# Mutating a nanobody against ribosome-binding factor A

The target is ribosome-binding factor A from the Terrabacteria group.

Target sequence, possibly a single domain of the protein: MKPKQAEIAVARTLTAAIAELKDPRVPLIVTVERVQISPDLTQAKVFVSSLGEVAPLLEALQHARGHLQREVARALNLRRTPVLEFLEAGQSPFA

Starting nanobody (VHH), numbered sequentially along the chain: QVQLVESGGGSVQAGGSLRLSCAASGSVFNILVMGWYRQAPGKQRELVAAIKRSGTTYYADFVKGRFTISRDNAKNTVYLQMNSLKPEDTAVYYCKAYSLSSSEGPIEATYWGQGTQVTVSS

Predicted structure:
Amino acid sequence: MKPKQAEIAVARTLTAAIAELKDPRVPLIVTVERVQISPDLTQAKVFVSSLGEVAPLLEALQHARGHLQREVARALNLRRTPVLEFLEAGQSPFA
Amino acid sequence: QVQLVESGGGSVQAGGSLRLSCAASGSVFNILVMGWYRQAPGKQRELVAAIKRSGTTYYADFVKGRFTISRDNAKNTVYLQMNSLKPEDTAVYYCKAYSLSSSEGPIEATYWGQGTQVTVSS
């Protein structure tokens, strides 16, 4: 799998998985703005945004990190679960 | 790729009830959130209620327990039960869907219904 294809697949997988989280710190809509994945697919930086405060969102994503990593590994059919780092991307408008 | 059809609008006296429906078709598996927005004349469109695919709900503060959003998964239909209606609830109500899109374009897409009029008279 080429790195660009992996970044798109991670972004799509996380968009869906984050939407399924029940943690009240996760707002109604969370945008995965971009993903930067290592060439060996072992690490990924995930840049997220929302209309609400980003700090509670990042705390919730860190709490769910193991689950989200397993979802990515399953979706990409990876032998090893990639390590995810969640970062603030900046402003992202959505009502 | 996703089509939304609203129904259930109409006229009602203050204190009455209406139930809005939004039937989704097309790539319904990709839908992550569905919800209702409203727009009164001269006002901006505002979120009323939303339901995630997980079943988690959100309500705007002005709803104050008067409206309930629900989903019938077998029919791919979302409902807005509107009770204790007030004249200030008069608006066009729009269904909105937030979904995943194709892998080569933007990750997400937004779809709107055509709107259904709700009129509440004193």

All structures and binding effects described here come from computation, and none has been measured.

## Design 1: P106R/E108Q

The CDR3 mutations P106R/E108Q have a positive predicted effect relative to the starting nanobody, and this becomes the working design. Binder E108 only grazes target T31, whereas Q108 packs against it and hydrogen-bonds to target T15 and the backbone of V32. An amide can donate hydrogen bonds where a carboxylate cannot, which may explain the fit.

Binder P106 has no lasting contact, and R106 just brushes target R12. Elsewhere, binder K52 gains hydrogen bonds to the target backbone at A19 and L21, binder S54 trades packing on target E20 for a hydrogen bond, and binder I107 stops packing on target T15. Neither mutation is tested alone, so the gain belongs to the pair.

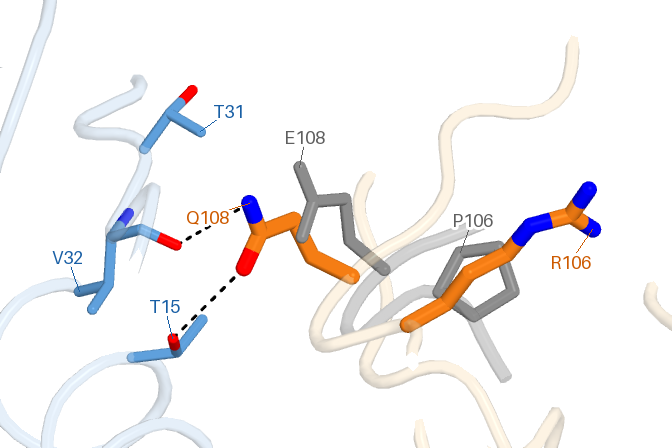
E108Q and P106R with target T15, T31 and V32, showing old side chains in gray, new ones in orange and target residues in blue. Throughout, dashed lines are the polar contacts of just the one model drawn; the text goes by what most predictions agree on, which may be fewer bonds.

## Design 2: I107K

For I107K in CDR3, the predicted effect is strongly negative, and the working design keeps isoleucine. Binder I107 rests against A11 and R12 on a target helix. With lysine, the nanobody has no reliable modelled placement, so new contacts cannot be read. A likely cause is the loss of a branched hydrophobic group, together with a positive charge arriving beside target R12.

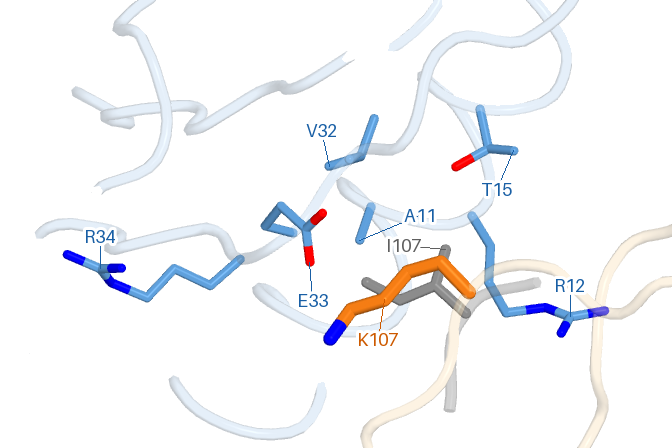
I107K with target A11, R12, T15, V32, E33 and R34.

## Design 3: K96H

K96H, at the base of CDR3, gives a positive predicted effect and joins the working design. Binder K96 hardly reaches I29 in a target loop, while H96 packs against it. A compact, largely uncharged ring plausibly suits this hydrophobic neighbour better than a flexible, charged chain. Binder V33 also gains packing on target I29, and the backbones of binder S103 and R106 now hydrogen-bond to target R12.

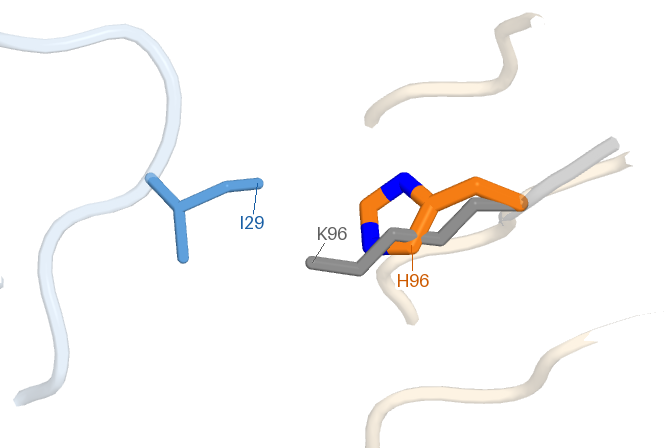
K96H with target I29.

## Design 4: G105S

The predicted effect of G105S in CDR3 is neutral, so glycine stays. Binder G105 has only glancing contact with target I8 and R12, and S105 is similarly marginal against I8 alone. A small side chain appears to fit at this edge of the interface without finding a useful partner.

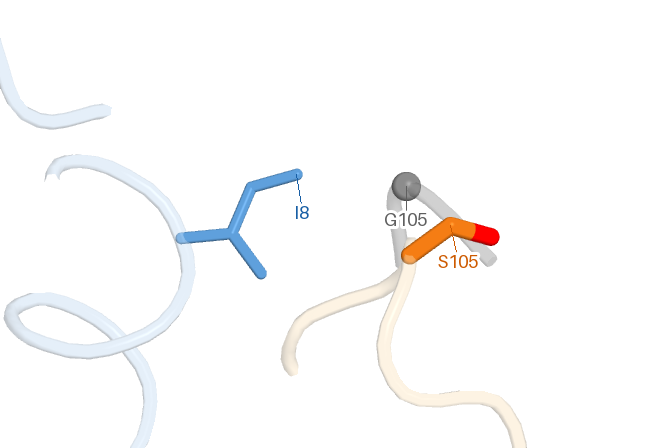
G105S with target I8.

## Design 5: L32W/I107D

Combining L32W in CDR1 with I107D in CDR3 has a strongly negative predicted effect, and both are discarded. In the working design, binder L32 lies against target T15, A16 and A19, and binder I107 against target A11 and R12. The mutant yields no dependable complex. Tryptophan may be too bulky for this helix face, and aspartate may be a poor substitute for nonpolar packing even beside an arginine. Their separate contributions are unknown.

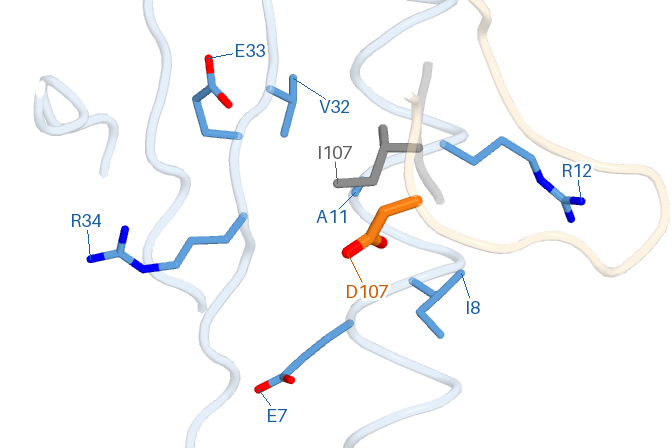
I107D with target E7, I8, A11, R12, V32, E33 and R34.

## Design 6: Y98F

With Y98F in CDR3, the predicted effect is positive, and the mutation is carried forward. Binder Y98 packs against target T15 and I29 and hydrogen-bonds to the backbone of target V30. F98 gives up that bond but keeps the packing, and binder Q108 gains packing on target T15. The ring seems to be the useful part, while the hydroxyl's hydrogen bond may not repay the cost of taking it out of water.

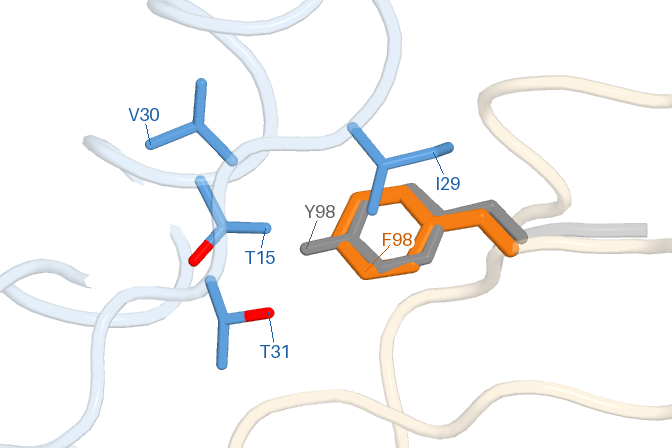
Y98F with target T15, I29, V30 and T31.

## Design 7: L100K/G105I

The CDR3 pair L100K/G105I is predicted to have a large negative effect and is not kept. Binder L100 sits against target R12 and T15, while binder G105 only skims target I8. Once both are mutated, the model cannot place the nanobody with confidence. Lysine could be repelled by target R12, and isoleucine could restrict a loop shape that glycine allows, but the pair does not separate these possibilities.

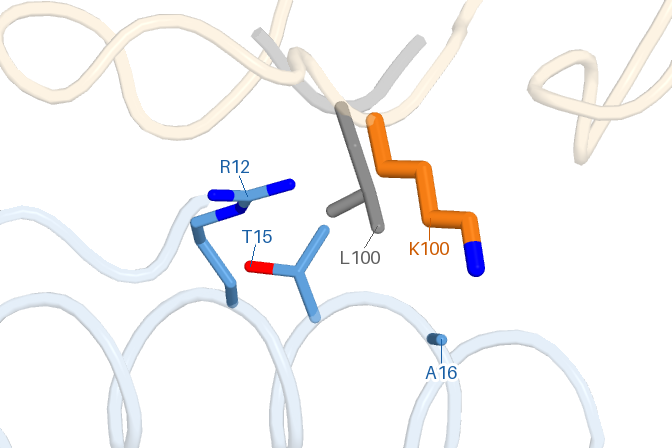
L100K with target R12, T15 and A16.

## Design 8: S101I

S101I in CDR3 leaves the prediction essentially unchanged, and the working design retains serine. Both binder S101 and I101 hydrogen-bond to target R12 through the backbone. That bond does not need the serine hydroxyl, which probably explains the tolerance.

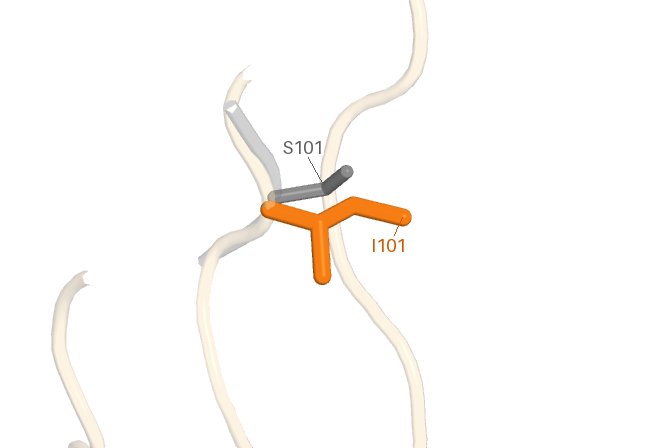
S101I, with no target residue near enough to be drawn.

## Design 9: S101W

At the same position, S101W has a negative predicted effect and is dropped. Binder W101 keeps the backbone hydrogen bond to target R12, so the contacts do not explain the decline. Because isoleucine is tolerated here, the size of the indole ring is a more plausible cause than hydrophobicity alone.

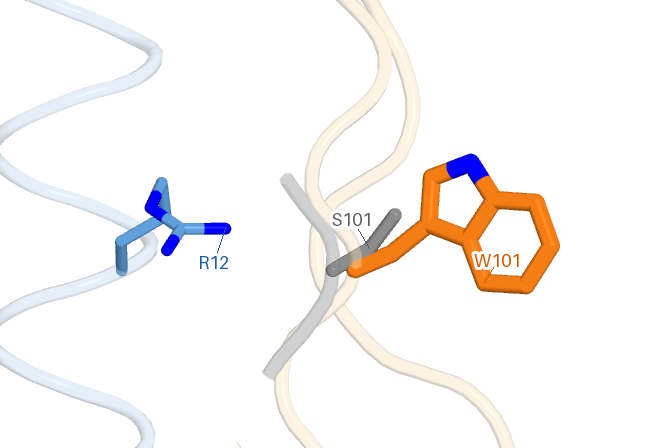
S101W with target R12.

## Design 10: T110D

The predicted effect is neutral for T110D in CDR3, which is not adopted. Neither binder T110 nor D110 makes a persistent contact with the target. The backbone hydrogen bonds from binder S103 and R106 to target R12 disappear without an evident penalty, suggesting that they contribute little.

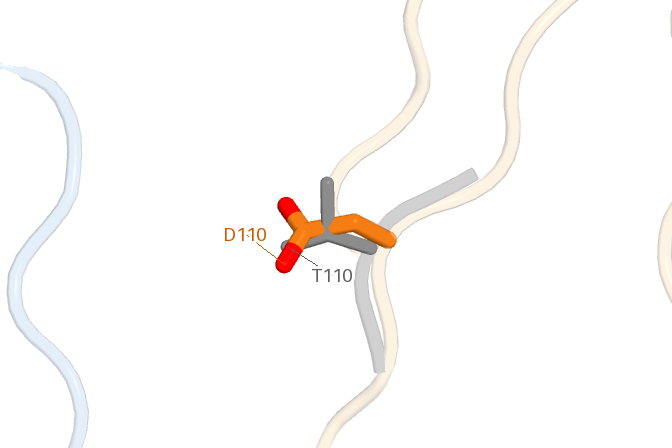
T110D, with no target residue close enough to show.

## Design 11: S102A

S102A in CDR3 makes no appreciable difference to the prediction, so serine remains. Binder S102 touches target R12 only lightly, and A102 has no stable contact. The hydroxyl appears dispensable.

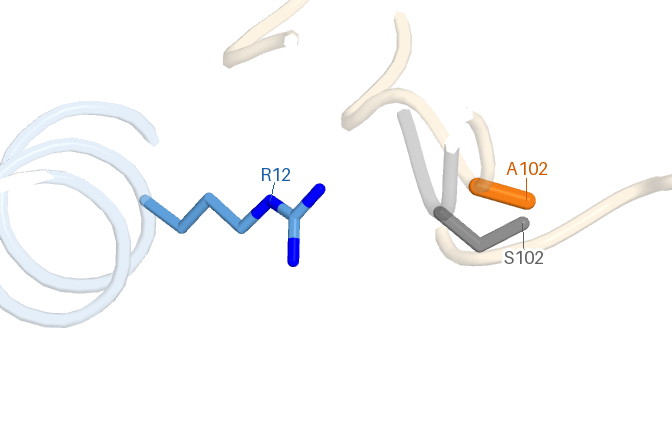
S102A with target R12.

## Design 12: F98I

A strongly negative predicted effect follows from F98I, and the working design keeps phenylalanine. Binder F98 spans target T15 in the helix and I29 in the loop, but I98 reaches only I29. Binder V33 also loses its packing on target I29, and binder S103 and R106 lose their backbone bonds to target R12. A salt bridge forms between binder R53 and target E20 without making up the difference. The shorter, branched side chain seems unable to cover the surface that the ring does.

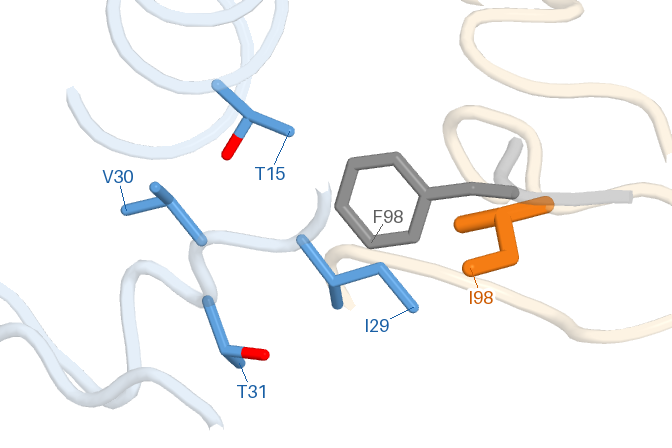
F98I with target T15, I29, V30 and T31.

## Design 13: S54G

In CDR2, S54G is neutral in its predicted effect and is not carried forward. Binder S54 hydrogen-bonds to target E20 through both side chain and backbone, and G54 preserves the backbone bond. The hydroxyl's bond apparently adds little, perhaps because water competes for it.

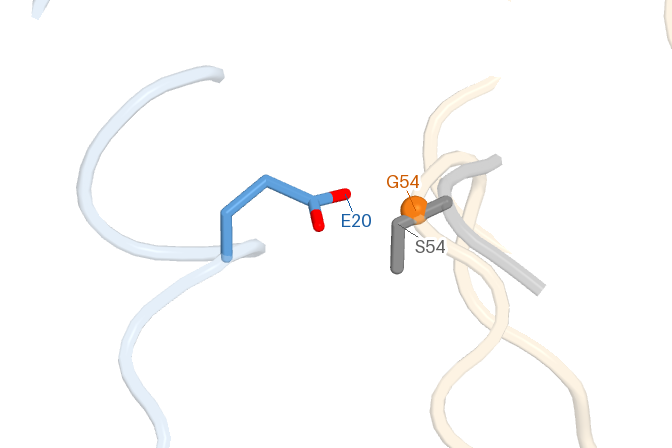
S54G with target E20.

## Design 14: F98V/R106K

For F98V/R106K in CDR3, the predicted effect is strongly negative, leaving the working design as it is. Binder V98 retains the packing of F98 on target I29 but loses target T15. Binder K106 merely grazes target R12, to which R106 makes a backbone hydrogen bond.

Binder V33 comes away from target I29, and binder K52 loses its packing and hydrogen bond at target A19. Gains elsewhere do not compensate: binder R53 forms a salt bridge with target E20, binder S54 packs on the same residue, and binder I107 packs on target T15. The resemblance to F98I points to the missing ring, although R106K may contribute.

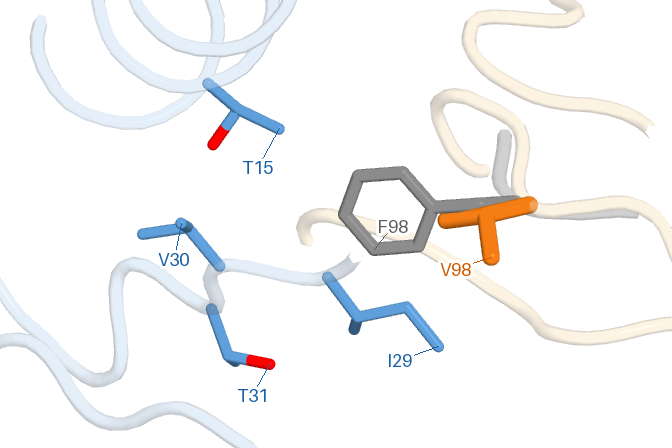
F98V with target T15, I29, V30 and T31.

## Design 15: K52Y/F98M

K52Y in CDR2 and F98M in CDR3 together produce a large negative predicted effect, and neither is retained. Binder K52 hydrogen-bonds to the target backbone at A19 and L21 and lies along A19 and E20, while binder F98 covers target T15 and I29. No trustworthy arrangement emerges for the mutant. Tyrosine probably cannot reproduce the way lysine's ammonium group engages backbone carbonyls, and methionine lacks a flat, rigid ring. Either or both could be responsible.

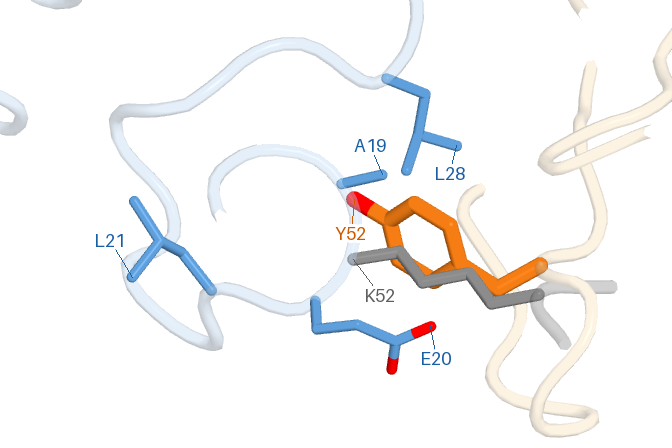
K52Y with target A19, E20, L21 and L28.

## Design 16: S103Q

The prediction stays about level with S103Q in CDR3, so the mutation is left out. Binder Q103 makes the same backbone hydrogen bond to target R12 as S103, and its longer side chain adds no contact.

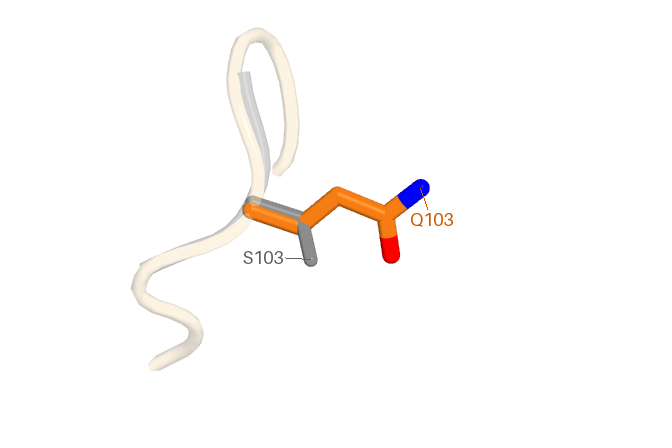
S103Q, with no target residue within drawing range.

## Design 17: S102T

S102T in CDR3 has a neutral predicted effect, and the working design is unchanged. Binder T102, like S102, only brushes target R12. Together with S102A, this suggests that small side chains are interchangeable here.

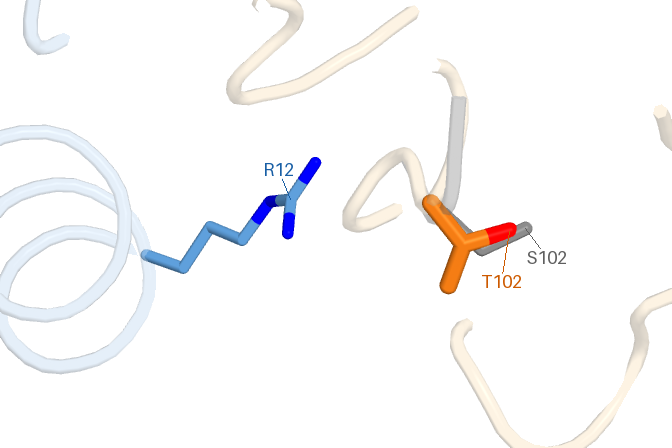
S102T with target R12.

## Final design: K96H/Y98F/P106R/E108Q

The best design overall is design 6, which carries K96H/Y98F/P106R/E108Q. Relative to the starting nanobody, the predicted effect is strongly positive, and the interface is modelled with confidence.

Final sequence: QVQLVESGGGSVQAGGSLRLSCAASGSVFNILVMGWYRQAPGKQRELVAAIKRSGTTYYADFVKGRFTISRDNAKNTVYLQMNSLKPEDTAVYYCHAFSLSSSEGRIQATYWGQGTQVTVSS

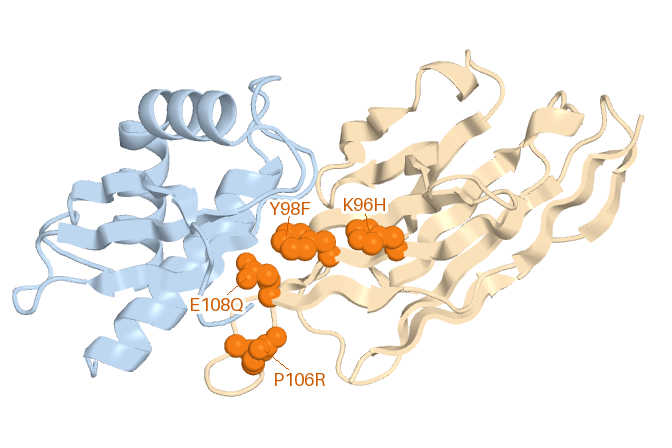
The whole final complex, with the target in pale blue, the binder in pale orange and the side chains of K96H/Y98F/P106R/E108Q as orange spheres.

## What this target wants from a binder

The predictions favor nonpolar packing across the target helix from A11 to A19 and the loop at L28 and I29. The clearest preference is for phenylalanine at binder position 98, bridging target T15 and I29, with histidine at binder position 96 also against I29. Binder V33, A50 and framework L47 cover target L28, though they are untested. Along the helix, the predictions favor keeping the aliphatic binder residues L32, L100 and I107, of which only I107 is mutated alone.

The favored polar side chains are those that hydrogen-bond to the target backbone: binder K52 at target A19 and L21, and binder Q108 at target V32, with a further bond to T15. The evidence for both comes from paired mutations, with Q108 arriving alongside R106. Binder positions 54, 101, 102, 103, 105 and 110 accept some substitutions without predicted gain.

The predictions disfavor a smaller aliphatic residue at binder position 98, a charge at 107 and tryptophan at 101. L32W, K52Y, L100K and G105I are also suspect, although each appears only in a pair. An extra polar contact is no guarantee of improvement: Y98F gains while losing a hydrogen bond, and F98I falls sharply despite an added salt bridge.